User: What surface does this minibinder cover on its target, a jacalin-type lectin domain-containing protein from Dreissena polymorpha?

Target: MISGAGTLYGNNPIHHGLVHFNTTGQNKSMIITGVKLSCGEHLMAIQMQYNNTWGEKYGLCAPDCVYPVTHVDTNEFDSTEWFNRADVSVIDGFPWALTLHTNKRHLPTCGVHSNEPNSARGASLVGIAGYSGCWLDRLQFIWS

Starting binder: EVEEVKKYLKEKFGNFTPFKERFLERLIKFAFKKGMPKDEFLSIAEKALKKSSSIPYLAEFILYEIEKKAQ

Structure prediction before any mutation:
């Protein structure tokens, strides 16, 4: 069951070249078991793992998106760990810095946060939604 | 030719922050390397920069056109 959608981060105008996504439109019994963040100077792509199966990657829509990915942070966890907080910095109108927190730890930051990042909180993350192309234009966290 | 594009855009839209200028220069070089004509770049840039002052936002339109032509 989805109890609430958080803020839709990002404020540049949407255009037809972007892809809308929502990972929670499937089976509501699926559990997030991991996350993969592709990072360069900022957040380039995000991918969620549901029931130990990797979903679609959002971002990096072309073989050459001008700006390189310098690293990929992959984190997997069992049923005792879940996401309950996301810190987002909107930079130049994009959700380009992200720190995800679980009930046990915070994951490495992707990008560089502004002075006062916005924190989204919930009981447990059940999905993400937004718009993407070569990077993320909009990002929203969906909580149970 | 990169400097000509930068100069024109600065004259029309004002000076850019160092971050935006670095992004812009990288984007112009990339577009020219991919074969985009100067006049096409400028046409796209004028339309995008009226909607958002973000250079990465402009980049999305440039990248879209390059990818579309490659297919």
């Amino acid at each position: 069951m989805i109890s609430g959608a958080g803020t839709l981060y990002g404020n540049n105008p949407i255009h037809h070249g972007l892809v809308h996504f929502n990972t929670t439109g499937q089976n509501k019994s699926m559990i997030i078991t991991g996350v993969k963040l592709s990072c360069g100077e900022h957040l380039m792509a995000i991918q969620m793992q549901y029931n130990n199966t990797w979903g679609e990657k959002y971002g990096l829509c072309a073989p050459d998106c001008v700006y390189p990915v310098t690293h990929v942070d992959t984190n997997e966890f069992d049923s005792t760990e879940w996401f309950n907080r996301a810190d987002v910095s909107v930079i130049d109108g994009f959700p380009w810095a992200l720190t995800l927190h679980t009930n046990k730890r915070h994951l490495p930051t992707c990008g560089v946060h502004s002075n006062e990042p916005n924190s989204a909180r919930g009981a447990s993350l059940v999905g993400i939604a937004g718009y993407s192309g070569c990077w993320l234009d909009r990002l929203q966290f969906i909580w149970s | 030719e990169v400097e000509e594009v930068k100069k024109y855009l600065k004259e029309k839209f004002g000076n850019f922050t160092p971050f935006k200028e670095r992004f812009l220069e990288r984007l112009i070089k990339f577009a020219f390397k991919k074969g985009m004509p100067k006049d096409e770049f400028l046409s796209i840039a004028e339309k995008a920069l009226k909607k958002s002052s973000s250079i990465p936002y402009l980049a999305e339109f440039i990248l879209y056109e390059i990818e579309k032509k490659a297919q």

Expert: It covers a patch made mostly of loops, including the target's aromatic Tyr67, Phe94, Trp96 and Trp135 and acidic Glu41, Asp64 and Asp92. All structures and binding effects here are computed, not measured.

User: Round one changes the binder's lysine 34 to leucine and phenylalanine 61 to threonine. Lys34 has no stable contact; Phe61 rests against target His15. Beneficial, detrimental or neutral?

Expert: Strongly detrimental in the prediction, with no reliable binding arrangement. Losing the ring against His15 may contribute. The start remains the parent sequence, the best so far, on which each round builds.

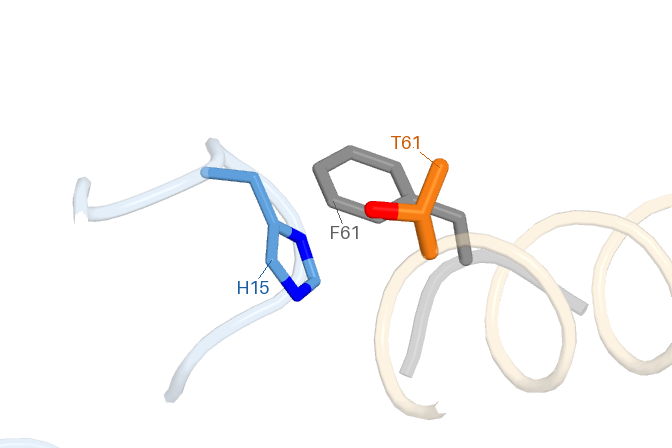
Phenylalanine 61 to threonine by target His15, with the old side chain gray, the new orange and target residues blue. Throughout, dashed lines are the polar contacts of just the one model drawn; only those that persist from model to model count as bonds in the text.

User: Do phenylalanine 30 to histidine and leucine 63 to lysine destabilize the association? Both original residues touch target Val66; Phe30 also meets Asp64, and Leu63 meets Cys134.

Expert: Yes, the predicted association is far less stable, and the binder's placement uncertain. Polar replacements probably suit this greasy patch poorly.

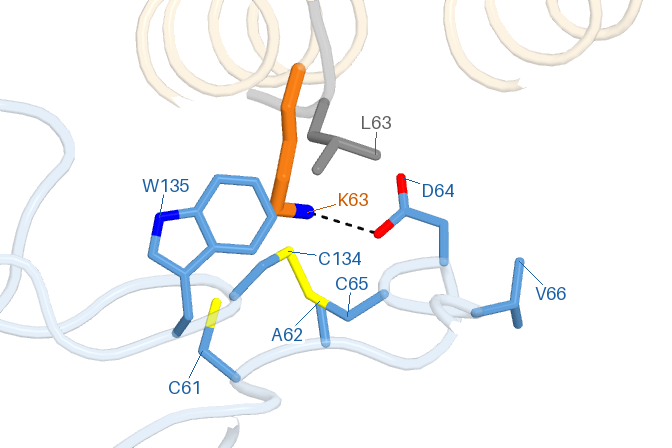
Leucine 63 to lysine near target Val66, Cys134 and Trp135.

User: Do serine 54 to tyrosine and tyrosine 57 to aspartate leave binding intact? Ser54 hydrogen-bonds to target Asp92; Tyr57 lies against target Asn12, Pro13 and His15.

Expert: No, predicted binding is severely impaired, and no dependable pose emerges. Aspartate probably cannot replace the tyrosine's packing or its hydrogen bond to the Pro13 backbone.

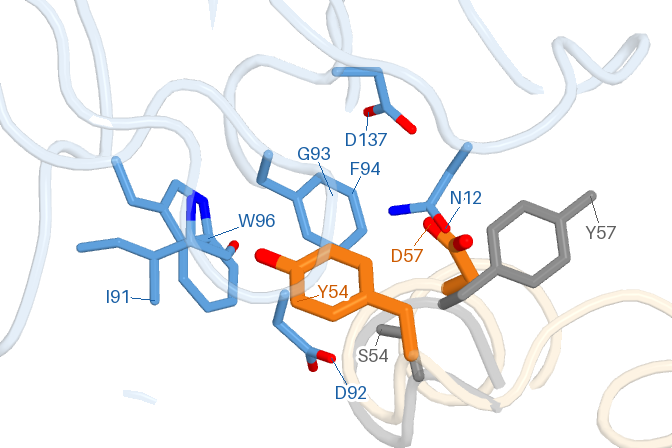
Serine 54 to tyrosine and tyrosine 57 to aspartate, overlaid on the parent's pose near target Asn12, Asp92 and Phe94.

User: How would you label arginine 26 to glutamate with glutamate 67 to arginine? Arg26 contacts target Val66; Glu67 grazes target Ala62.

Expert: Detrimental, as modelled. Arg67 meets Ala62 and forms a salt bridge with target Asp64, but Glu26 has no lasting partner. Binder Phe30 and Leu63 also lose contacts, and these losses may outweigh the bridge.

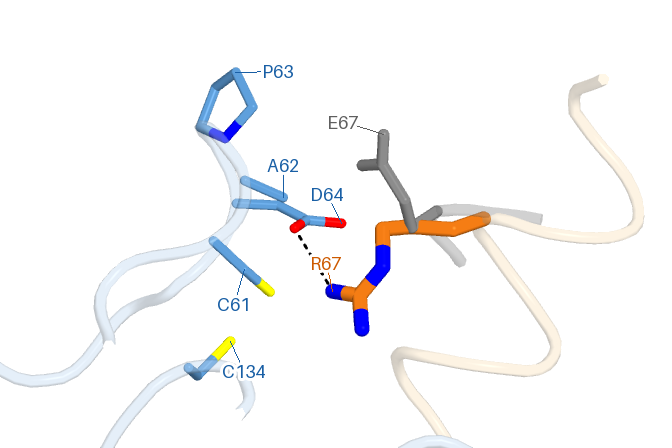
Glutamate 67 to arginine near target Ala62 and Asp64.

User: Do leucine 27 to histidine and serine 54 to alanine make the complex less stable? Leu27 brushes target Val66; Ser54 bonds to target Asp92.

Expert: Yes, much less stable in the prediction, with no trustworthy pose. Alanine cannot make serine's hydrogen bond, and histidine is more polar than leucine; either could matter.

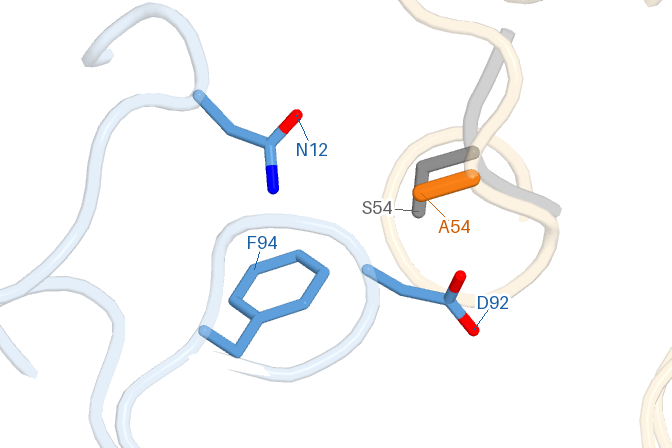
Serine 54 to alanine near target Asn12, Asp92 and Phe94.

User: Does binding survive proline 56 to leucine with glutamate 67 to arginine? Pro56 sits against target Phe94, Trp96 and Trp135; Glu67 skims target Ala62.

Expert: Yes, and predicted binding improves, so this becomes the parent sequence. Leu56 contacts target His42, Phe94 and Trp135, Arg67 meets target Cys61, and binder Lys20 gains a salt bridge to target Asp92. Leucine plausibly fills the aromatic patch better, though its effect isn't isolated.

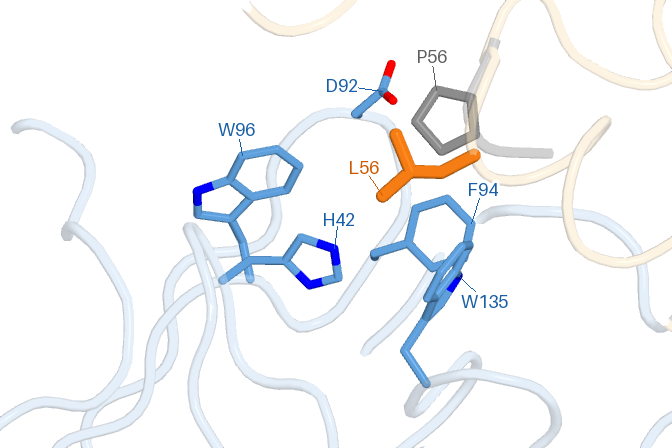
Proline 56 to leucine among target His42, Phe94, Trp96 and Trp135.

User: Which label fits arginine 22 to glutamate with lysine 51 to glutamine? Arg22 currently has no consistent partner; Lys51 just reaches target Pro13.

Expert: Neutral, by prediction, so neither is kept. The replacements engage the target just as little, which may explain the tolerance.

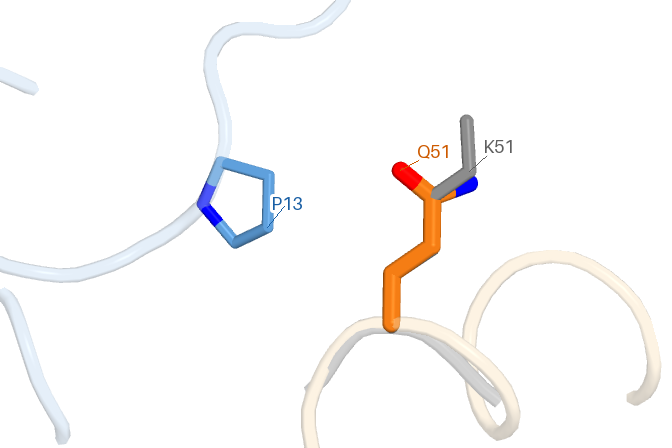
Lysine 51 to glutamine beside target Pro13.

User: Do lysine 20 to glutamate and leucine 56 to proline loosen the association? Lys20 pairs with target Asp92; Leu56 touches target His42, Phe94 and Trp135.

Expert: Yes, computed stability falls sharply. Glu20 puts negative charge beside Asp92, and Pro56 trades His42 for target Trp96. Repulsion and a smaller side chain probably both contribute.

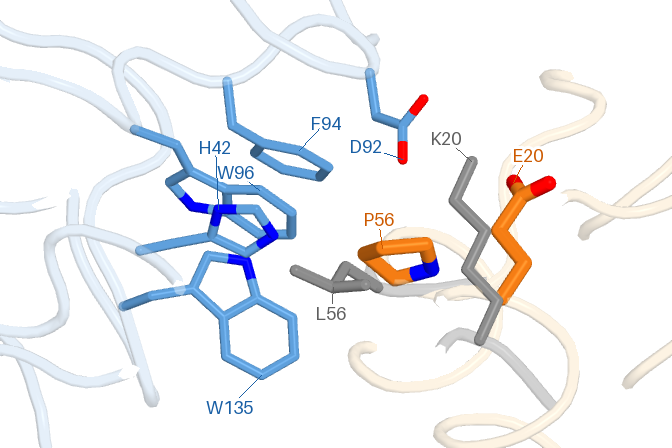
Leucine 56 to proline and lysine 20 to glutamate near target His42, Asp92 and Trp96.

User: Is binding intact after phenylalanine 19 to isoleucine and tyrosine 64 to phenylalanine? Phe19 contacts target Glu41 and Tyr67; Tyr64 covers target His15, His16 and Gly17.

Expert: Yes, predicted binding is essentially untouched, and the parent sequence stays. Ile19 only grazes Glu41, while Phe64 keeps the same partners, suggesting the hydroxyl is dispensable.

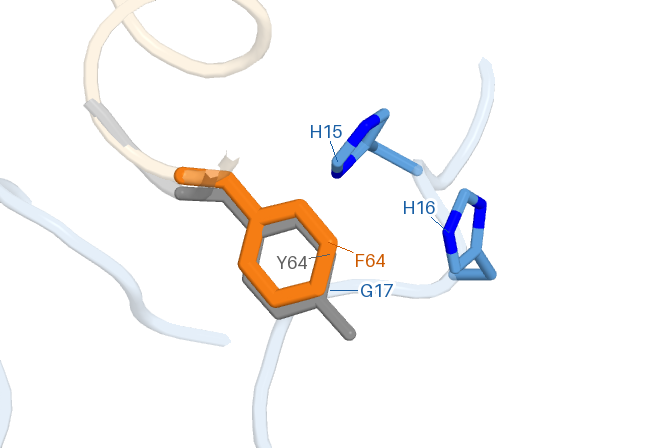
Tyrosine 64 to phenylalanine against target His15, His16 and Gly17.

User: Take phenylalanine 19 to leucine with isoleucine 55 to valine. Phe19 meets target Glu41 and Tyr67; Ile55 brushes target Asp92. Beneficial, detrimental or neutral?

Expert: Beneficial in the prediction, and both carry forward. Leu19 settles against target Trp96, Val55 stays peripheral, and binder Leu56 gains target Tyr67. Leucine's shape may reach Trp96 where isoleucine's does not, though valine could also help.

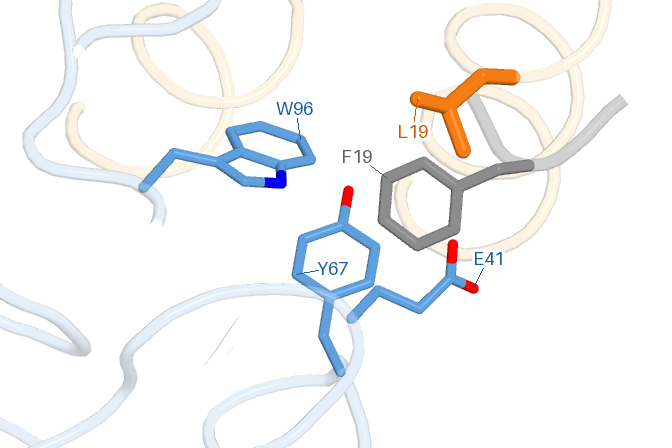
Phenylalanine 19 to leucine near target Glu41, Tyr67 and Trp96.

User: Do serine 52 to threonine and tyrosine 57 to valine destabilize the complex? Ser52 hydrogen-bonds to target Asn12; Tyr57 contacts target Asn12, Pro13 and Phe94.

Expert: Yes, it is predicted to be far less stable. Thr52 loses the bond and Val57 keeps only Phe94, which likely releases the target's Asn12 loop.

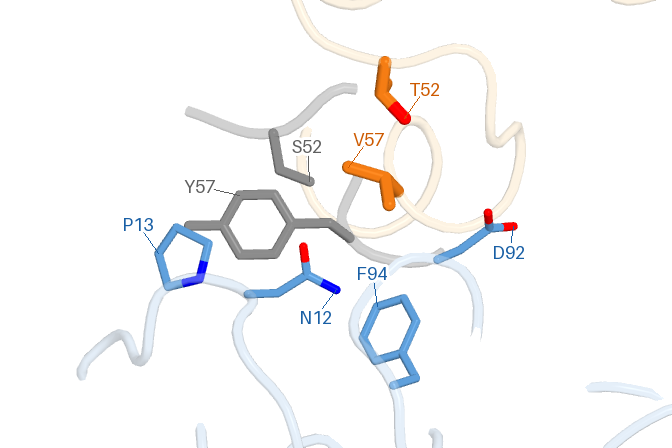
Tyrosine 57 to valine and serine 52 to threonine near target Asn12, Pro13 and Phe94.

User: Do phenylalanine 23 to leucine and serine 54 to tyrosine preserve binding? Phe23 touches target Glu41, Tyr67 and Trp96; Ser54 bonds to target Asp92.

Expert: No, they impair modelled binding. Leu23 loses Glu41, and Tyr54 lies against target Asn12, Asp92 and Gly93 without serine's hydrogen bond. The added packing apparently fails to compensate.

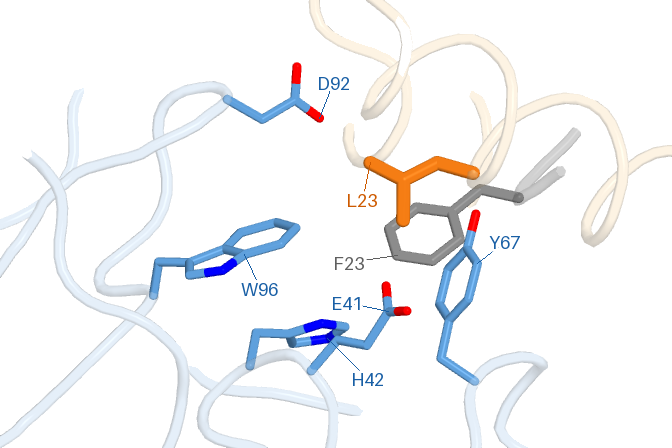
Phenylalanine 23 to leucine near target Glu41, Tyr67 and Trp96.

User: What label suits serine 52 to tyrosine with alanine 59 to tryptophan? Ser52 bonds to target Asn12; Ala59 sits against target Trp135.

Expert: Heavily detrimental, as predicted, with no convincing placement. Large rings probably crowd places where small residues fit closely.

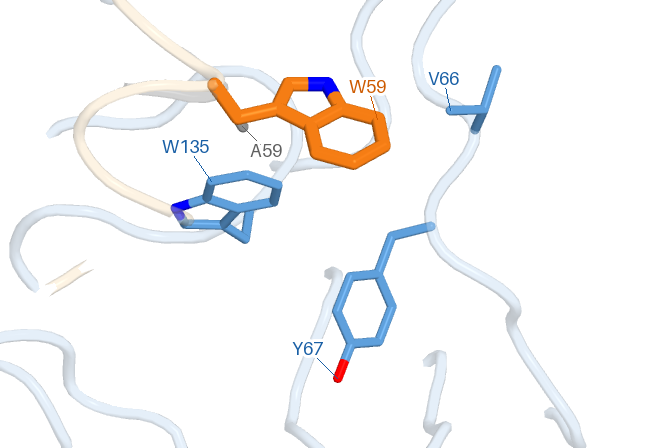
Alanine 59 to tryptophan near target Val66, Tyr67 and Trp135.

User: Do lysine 20 to glutamine and phenylalanine 23 to arginine weaken the association? Lys20 bridges to target Asp92; Phe23 contacts target Glu41, Tyr67 and Trp96.

Expert: No, the predicted association becomes more stable, and both join the parent sequence. Gln20 only skims Asp92. Arg23 retains the Tyr67 and Trp96 contacts, adding a salt bridge to Glu41 and a hydrogen bond to target His42. Its long stem and charged tip seem to suit this aromatic, acidic spot.

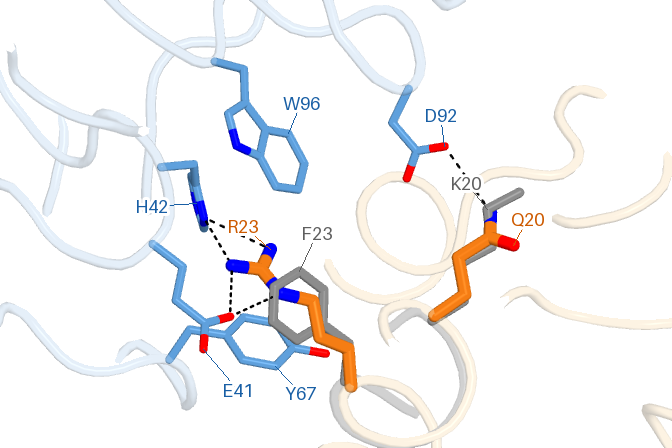
Phenylalanine 23 to arginine and lysine 20 to glutamine near target Glu41, His42 and Asp92.

User: Does binding withstand tyrosine 57 to tryptophan and glutamate 60 to tyrosine? Tyr57 meets target Asn12, Pro13 and Phe94; Glu60 hydrogen-bonds to target Trp135, near the like-charged Asp137.

Expert: No, predicted binding suffers. Trp57 trades Phe94 for target His15, while Tyr60 leaves Trp135 for target His15 and Leu18. Binder Tyr64 also loses contacts. These losses may outweigh any relief from charge repulsion.

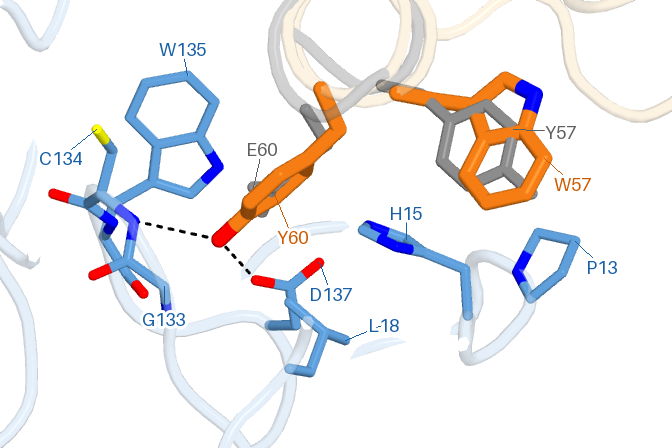
Glutamate 60 to tyrosine and tyrosine 57 to tryptophan near target His15, Leu18 and Trp135.

User: How would you classify leucine 27 to arginine with tyrosine 64 to phenylalanine? Leu27 lightly touches target Val66 and Tyr67; Tyr64 covers target His15 through Gly17.

Expert: Strongly detrimental in the prediction, with no reliable pose. Since Phe64 is tolerated in round nine, a charge at position 27 is the likelier cause.

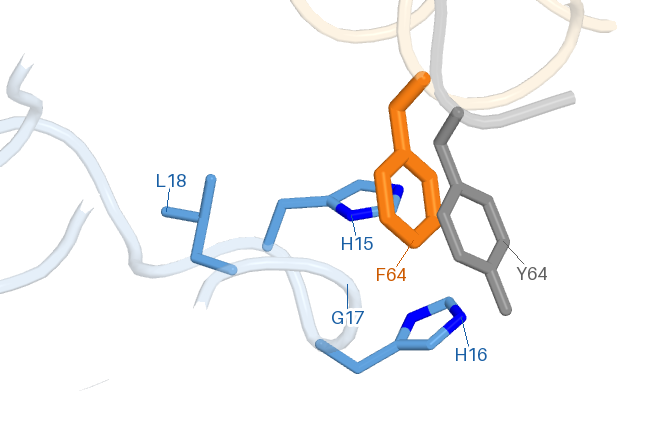
Tyrosine 64 to phenylalanine, overlaid on the parent's pose near target His15, His16 and Gly17.

User: Which design comes out best, and what does this target want?

Expert: The round fourteen design, predicted to bind far better than the start. It carries Leu19, Gln20, Arg23, Val55, Leu56 and Arg67.

Its sequence: EVEEVKKYLKEKFGNFTPLQERRLERLIKFAFKKGMPKDEFLSIAEKALKKSSSVLYLAEFILYEIRKKAQ

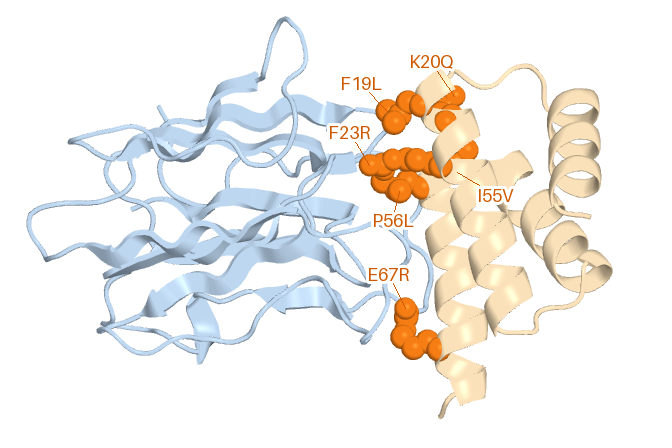
The final complex, target pale blue and binder pale orange, with side chains that differ from the start as orange spheres.

The predictions favor leucines at binder positions 19 and 56 against the target's aromatic patch, and arginine at 23 reaching target Glu41 and His42. They favor keeping hydrophobic Phe30 and Leu63 by target Val66, Ser52 and Ser54 bonded to target Asn12 and Asp92, and small Ala59 and hydrogen-bonding Glu60 against target Trp135. Binder rings at 57, 61 and 64 cover the target loop from Asn12 to Gly17.

Because the swaps come in pairs, individual preferences remain inferences. With that caution, the predictions disfavor an acid at binder position 20, polar or charged residues at 27, 30 and 63, bulky rings at 52, 54 and 59, and loss of the rings at 57 and 61.